Engineer: The target is a Fido domain-containing protein from Sulfolobaceae: MENKLMQILEGLLNEFEKWRSRESDRVPTIIQIHDSITRNDPNTERGIVNLDTIGITIYSAIENLSLYHDISRSLAVLTYRLITSHPFVDANKRTAFVLLLDILYELFDKEIPQDLEEELIKTLAEVADNPPEEDEYAINKIRETIRQIIEG

The starting design is a 92-residue minibinder: EEEEDTLLLKFALKLLRRKARKFGLSPEAAAGAEAALRKIDADYENREEIADEFYNKYKDDPQAREVFKSLKDSAESGGAYSFLFLDLTKGL

A model of the two together, with the target as the first chain:
């Protein structure tokens, strides 16, 4: 399971870097998710603030997985940093949430209980709207919710 | 030669199955919705025609009609998966 997450994260980074360097025309998964969310929502502005934060975010999730061997922490770091590094004009939380669920469904192939999905939404909204002084506090809150999804 | 479904397509299909169960679609209609999504993924340039074809096939079933209308609307706006992701992110 840790090895499968590493493969997913490395794949996300590779597709993103190849697209950024124009080695590939294949739109990365994260960009496809963001486009899907924003294209049909008239209240959401489409646009990019800083694409480079996306690569840094994925790399950080890989480093945390390699260092701590903790699936829940790696995913929490990915999600938190994608939200707070603000790569897009809008829909940063929604993009991060969809990506997180995409990865969780790939890793565990089980349906996530709706009450845990709602708790995750609440946690991400709270972190983004009231960012704590320390990143580790927010990362641990998200990590614990992810751990409950994995174990529960 | 053997092609594995992408991470995103696999996820979209799981969300679609969940939506089909929520709306009480018959097994035939649920399989039809999956086939529509796979066909659009394989032939994105023709997504509007594909979505319209499936909508017209299932529109007389009130429960299925809503699902296929959402797919058709997403395909027309250029985001075939958007109806699944917007539904999923409604609390954010």
């Amino acid at each position: 399971m840790e090895n499968k997450l590493m493969q997913i994260l490395e794949g996300l980074l590779n597709e993103f870097e190849k697209w950024r360097s124009r080695e590939s025309d294949r739109v990365p998964t994260i960009i496809q998710i963001h486009d899907s969310i924003t294209r049909n929502d008239p209240n959401t502005e489409r646009g990019i603030v800083n694409l480079d934060t996306i690569g840094i975010t994925i790399y950080s999730a890989i480093e945390n997985l390699s260092l701590y061997h903790d699936i829940s922490r790696s995913l929490a770091v990915l999600t938190y940093r994608l939200i707070t590094s603000h790569p897009f004009v809008d829909a940063n939380k929604r993009t991060a949430f969809v990506l997180l669920l995409d990865i969780l469904y790939e890793l565990f192939d089980k349906e996530i209980p709706q009450d845990l999905e709602e708790e995750l939404i609440k946690t991400l909204a709270e972190v983004a709207d009231n960012p704590p002084e320390e990143d580790e506090y927010a990362i641990n809150k998200i990590r614990e919710t992810i751990r409950q999804i994995i174990e529960g | 030669e053997e092609e594995e479904d992408t991470l995103l397509l696999k996820f979209a299909l799981k969300l679609l199955r969940r939506k089909a169960r929520k709306f009480g679609l018959s097994p035939e209609a649920a399989a039809g919705a999956e086939a529509a999504l796979r066909k659009i993924d394989a032939d994105y340039e023709n997504r509007e025609e594909i979505a319209d074809e499936f909508y017209n096939k299932y529109k007389d079933d009130p429960q299925a009609r809503e699902v296929f209308k959402s797919l058709k609307d997403s395909a027309e706006s250029g985001g075939a998966y958007s109806f699944l992701f917007l539904d999923l992110t409604k609390g954010l």

How does it sit?

Analyst: All structures and binding effects here are computed predictions, with nothing measured in a laboratory. On binder helix 1, Leu7, Leu8 and Phe11 rest against a target surface that includes Ile33, Leu101, Asp102 and Tyr105. The binder's Lys10, Lys14, Arg18 and Arg21 form salt bridges with target Glu106, Asp109, Glu117 and Glu111, respectively. Binder helix 5 and the tail cover target Ile33, Ile37, Phe97 and Val98, while binder Ser77, Gly78 and Ser82 meet target Arg39 and Asn40.

Engineer: What does Leu8Ala+Phe11Met do to the binder?

Analyst: It scores far below the start, which remains the current lead. Binder Leu8 normally lies against target Gln32 and Ile33, and Phe11 against target Val98, Leu101, Asp102 and Tyr105. The candidate cannot be placed reliably. Lost hydrophobic bulk is a plausible cause, but neither mutation is isolated.

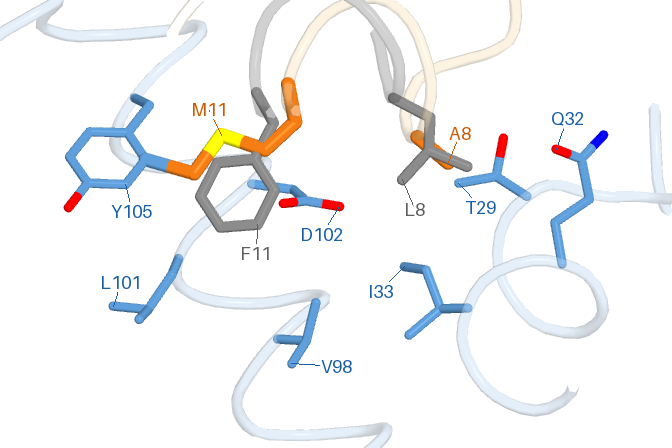
Leu8Ala+Phe11Met, with old side chains gray, new ones orange, and target residues including Ile33, Leu101 and Tyr105 blue. Each close-up shows one of several predicted models, with close polar atoms joined by dashes; the text counts only contacts that most of the models share.

Engineer: And Leu86Asn, in helix 5?

Analyst: It is predicted to be neutral and is not kept. Leucine packs against target Ile37 and Asn40, whereas asparagine only grazes them, suggesting that this packing contributes little.

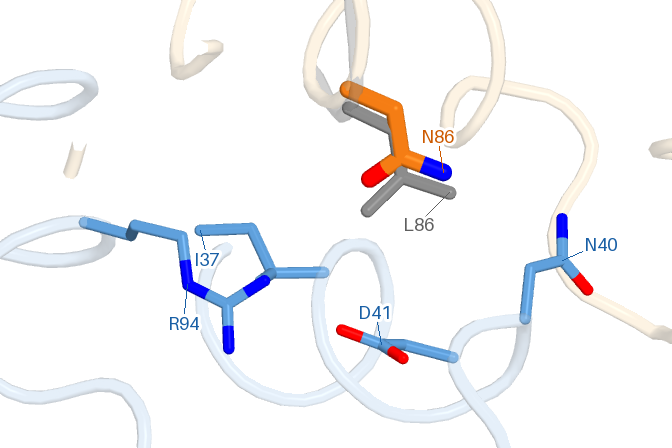
Leu86Asn with target Ile37, Asn40, Asp41 and Arg94.

Engineer: How about Ser74Asn+Ser77Glu+Phe85Met?

Analyst: That is a poorer predicted binder, so the lead stands. In helix 4, Asn74 gains a hydrogen bond to target Asn40, while Glu77 loses one. In helix 5, Met85 keeps target Ser36 and Val98 but gives up the ring's contact with Ile33, which binder Leu8 also loses. Any of these losses could matter.

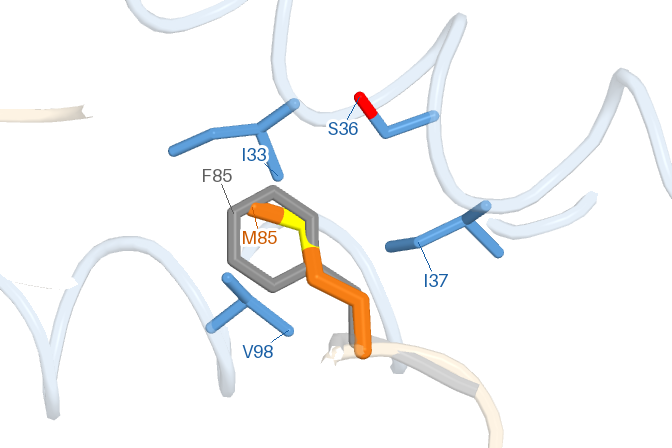
Phe85Met with target Ile33, Ser36, Ile37 and Val98.

Engineer: What about Leu7Met, in helix 1?

Analyst: It scores above the start and becomes the current lead. Methionine retains target Asp102 and Glu106 and also reaches Ile8 and Ile103. Its longer, flexible chain probably finds nonpolar surface that branched leucine misses. Elsewhere, binder Ser74 gains a hydrogen bond to target Asn40.

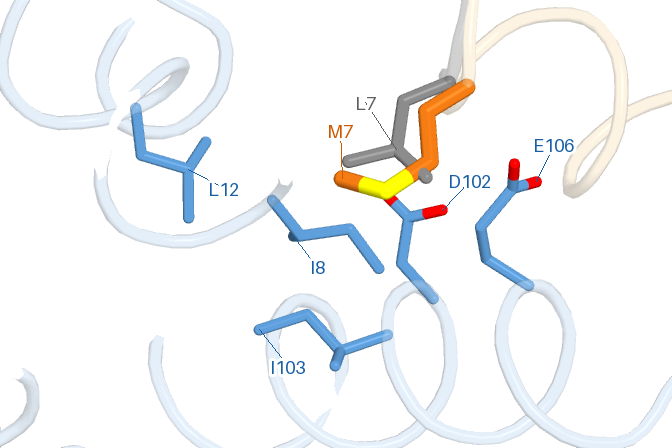
Leu7Met with target Ile8, Leu12, Asp102, Ile103 and Glu106.

Engineer: With Met7 in place, what does Ser74Lys do?

Analyst: It scores level with the lead and is left out. Lysine lies against target Asn40 in place of serine's hydrogen bond, while binder Tyr44 gains a bond to target Arg39. The serine's bond seems dispensable or compensated.

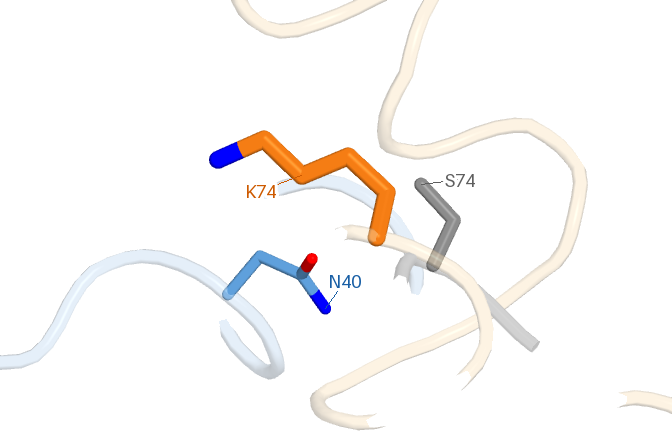
Ser74Lys with target Asn40.

Engineer: And Leu86Gln?

Analyst: The prediction is neutral, so leucine stays. Glutamine hydrogen-bonds to the backbone of target Ile37 and Arg39, but binder Ser74 and Ser82 lose their bonds to target Asn40. The gains and losses may cancel.

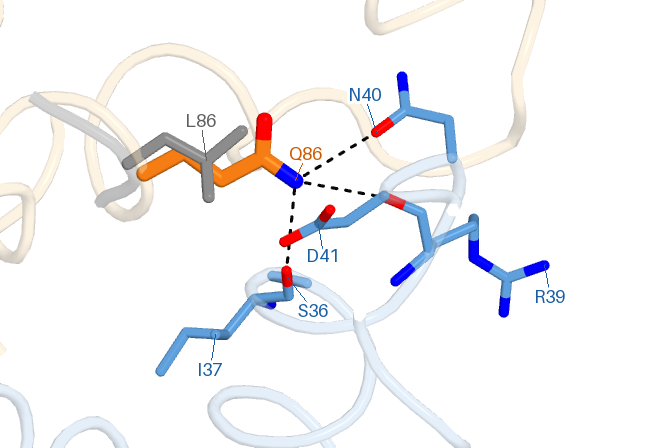
Leu86Gln with target Ile37, Arg39 and Asn40.

Engineer: How does Phe11Trp fare?

Analyst: It is predicted to be strongly deleterious and is dropped. Tryptophan keeps target Leu101, Asp102 and Tyr105 and also touches Val98. Along helix 1, however, binder Arg18 switches from target Glu117 to Glu111, and binder Arg21 loses its salt bridge. The larger ring may nudge the helix out of position.

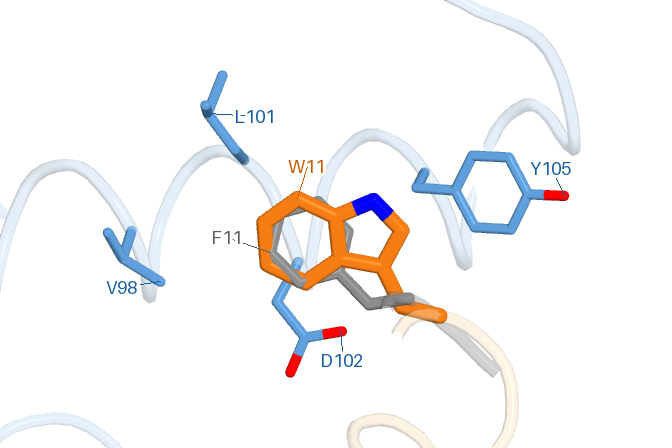
Phe11Trp with target Val98, Leu101, Asp102 and Tyr105.

Engineer: What about Gln63Asn, in a loop?

Analyst: It scores about the same, and the lead is unchanged. Neither amide has a lasting contact with the target, and small contact gains elsewhere bring no evident benefit.

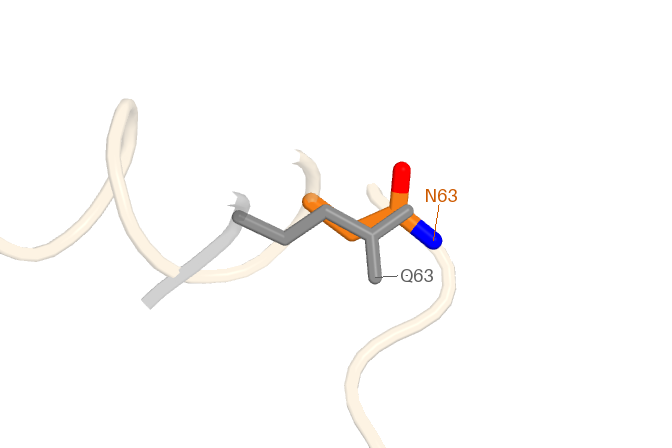
Gln63Asn, with no target residue near enough to draw.

Engineer: And Lys10Arg+Phe23Leu, both in helix 1?

Analyst: This candidate is a better predicted binder, and both mutations carry forward. Arg10 keeps lysine's salt bridge to target Glu106, and position 23 has no steady target contact before or after. Arginine's guanidinium can pair well with a carboxylate, but the contacts do not explain the gain or show which mutation supplies it.

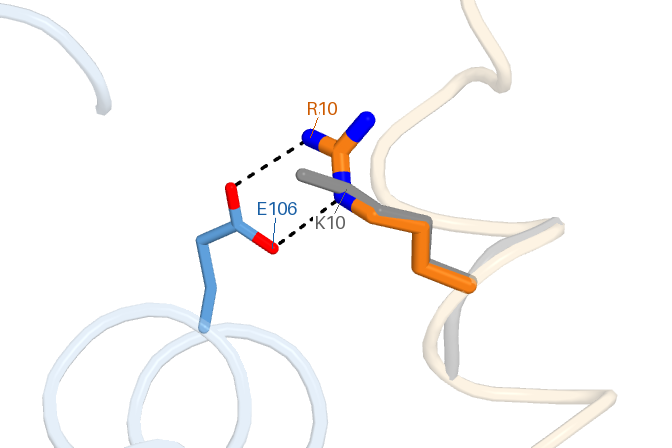
Lys10Arg with target Glu106.

Engineer: What does Glu4Gly+Ser70Asn do?

Analyst: The pair is predicted to be neutral and is not adopted. Binder positions 4, in the opening loop, and 70, in helix 4, do not steadily engage the target with either side chain.

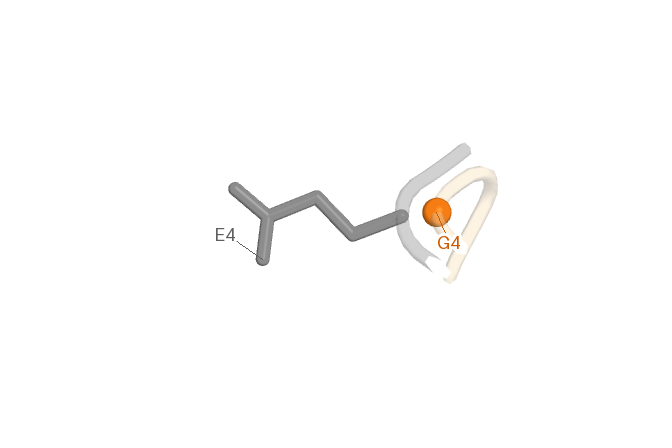
Glu4Gly, with no target residue near enough to draw.

Engineer: How about Ser70Gly+Ser77Ala+Ser82Asp?

Analyst: It scores above the current lead and replaces it. Binder Ser77 and Ser82 both give up hydrogen bonds to target Asn40. Ala77 instead nestles against target Arg39 and Asn40, and Asp82, in helix 5, forms a salt bridge with that arginine while staying against target Ser36. Binder Gly70 has no lasting contact. The new charge pair is an attractive explanation, though the three mutations are not separated.

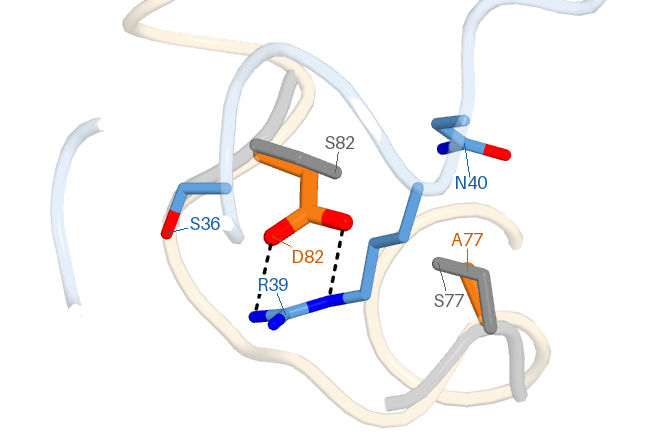
Ser77Ala+Ser82Asp with target Ser36, Arg39 and Asn40.

Engineer: And Met7Leu+Ala77Glu+Gly78Tyr?

Analyst: That is a much poorer predicted binder and is discarded. Leu7 no longer reaches target Ile8, undoing an earlier gain. Glu77 only brushes target Arg39 and Asn40, where alanine packs, and Tyr78 brings a bulky ring from the loop onto that asparagine. Binder Phe85 also loses target Ile33. The cost may be shared.

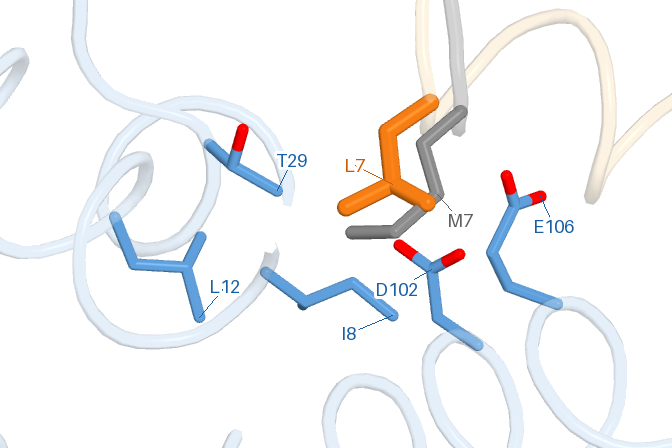
Met7Leu with target Ile8, Leu12, Asp102 and Glu106.

Engineer: What happens with Phe11Tyr+Tyr81Thr?

Analyst: It scores far below the lead, which stays. Tyr11 touches the same target residues as phenylalanine, and Thr81, in helix 5, gains a hydrogen bond to target Ser36. Yet binder Lys14 and Arg18 lose their hydrogen bonds to target Tyr105, and Lys14 its bridge to target Asp109. The added hydroxyl at position 11 may disturb this neighboring network, although Thr81 could contribute.

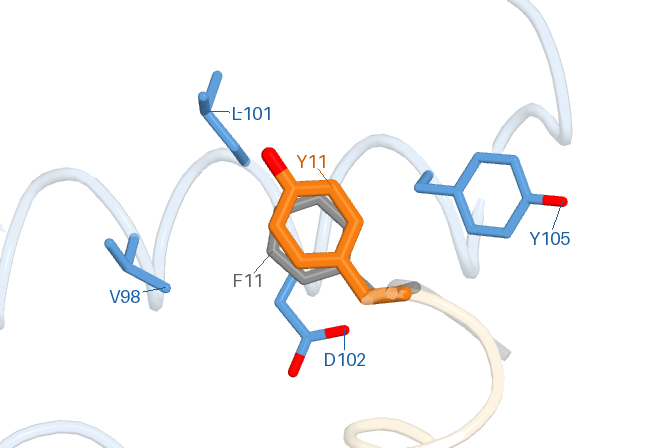
Phe11Tyr with target Val98, Leu101, Asp102 and Tyr105.

Engineer: And Leu8Phe+Asp73Ala+Asp82Ser?

Analyst: The set is predicted to be strongly deleterious, and none of it is kept. Phe8 meets target Gln32 and Ile33 as leucine does, and position 73 hardly reaches target Asn40 either way. Ser82 forfeits the bridge to target Arg39, while binder Phe85 and Leu86 lose target Ile33 and Ile37, respectively. Crowding by the new ring and the missing charge are both plausible causes.

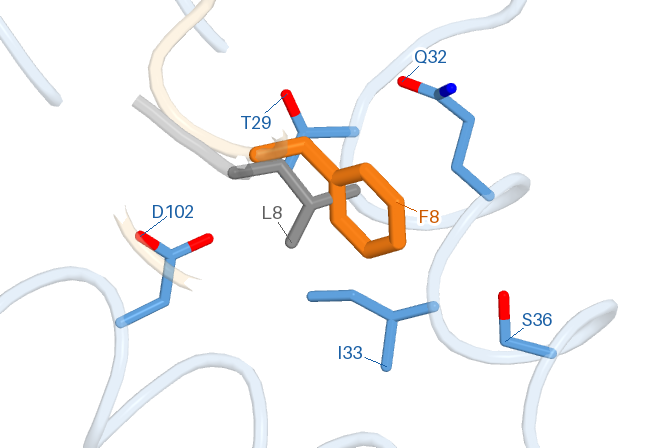
Leu8Phe with target Thr29, Gln32, Ile33 and Ser36.

Engineer: What does Gly78Pro do?

Analyst: It scores far below the lead, so glycine stays. Proline presses against target Arg39, which glycine only skims, and binder Asp82 gains hydrogen bonds to target Ser36 and Asn40. Those additions do not explain the drop. The loop may need a backbone shape that glycine allows and proline's ring forbids.

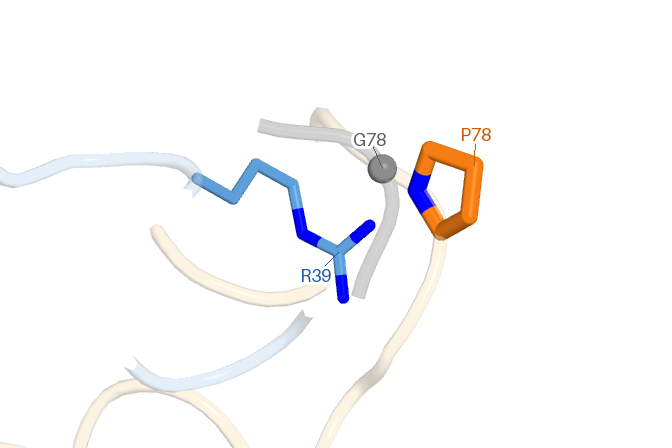
Gly78Pro with target Arg39.

Engineer: How about Leu8Tyr+Arg10Gln+Phe11Glu?

Analyst: It is a far poorer predicted binder and is set aside. No reliable bound arrangement emerges. Gln10 removes the charge that pairs with target Glu106, Tyr8 adds bulk by target Ile33, and Glu11 would put an acid beside target Leu101 and Asp102. Each could be unfavorable.

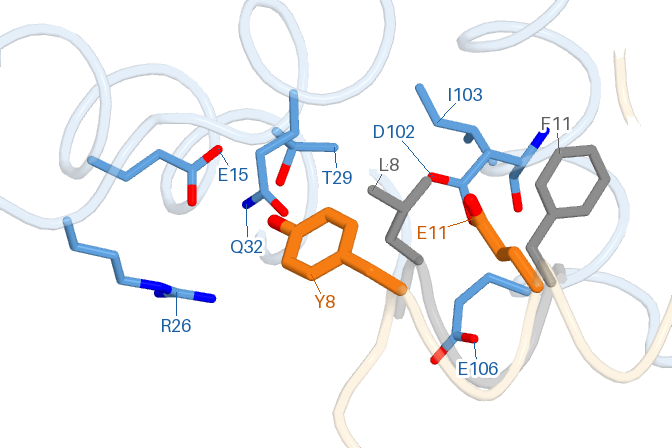
Leu8Tyr+Phe11Glu laid onto the earlier design's pose, with target residues including Gln32, Asp102 and Glu106.

Engineer: Which design is best overall?

Analyst: The one carrying Leu7Met+Lys10Arg+Phe23Leu+Ser70Gly+Ser77Ala+Ser82Asp. It scores far above the start and has a confidently predicted interface: EEEEDTMLLRFALKLLRRKARKLGLSPEAAAGAEAALRKIDADYENREEIADEFYNKYKDDPQAREVFKGLKDSAEAGGAYDFLFLDLTKGL

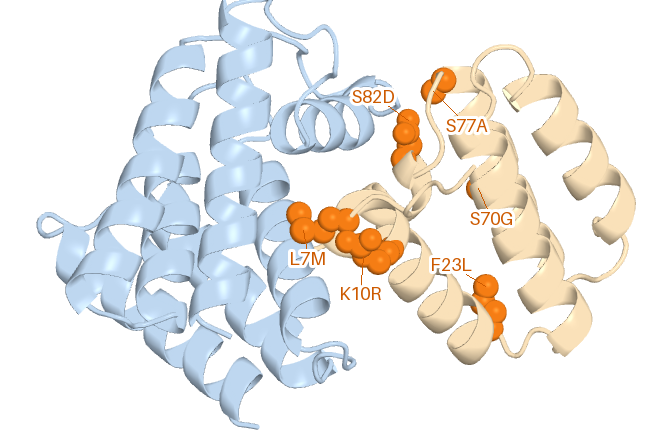
The final complex, with the target pale blue, the binder pale orange, and side chains that differ from the start as orange spheres.

Engineer: So what does this target want from a binder?

Analyst: The predictions favor closely fitted nonpolar side chains on helix 1: methionine at 7 to reach target Ile8, leucine at 8 against target Ile33, and phenylalanine at 11 against target Leu101 and Tyr105. Positive residues at binder positions 10, 14, 18 and 21 complement the target's acids.

Binder Phe85, Leu88, Thr89 and Leu92 supply further packing, though the last three are untested by mutation. Near target Arg39, the favored combination is a small Ala77, a flexible Gly78 and an acidic Asp82. Binder positions 63, 74 and 86 tolerate the single mutations tried.

The predictions argue most directly against tryptophan at 11 and proline at 78. From combined mutations, they also cast doubt on other replacements at 8 or 11, glutamate at 77, tyrosine at 78 and methionine at 85. Extra local contact is not enough, and seems to help only when the surrounding packing, charge pairs and loop shape survive.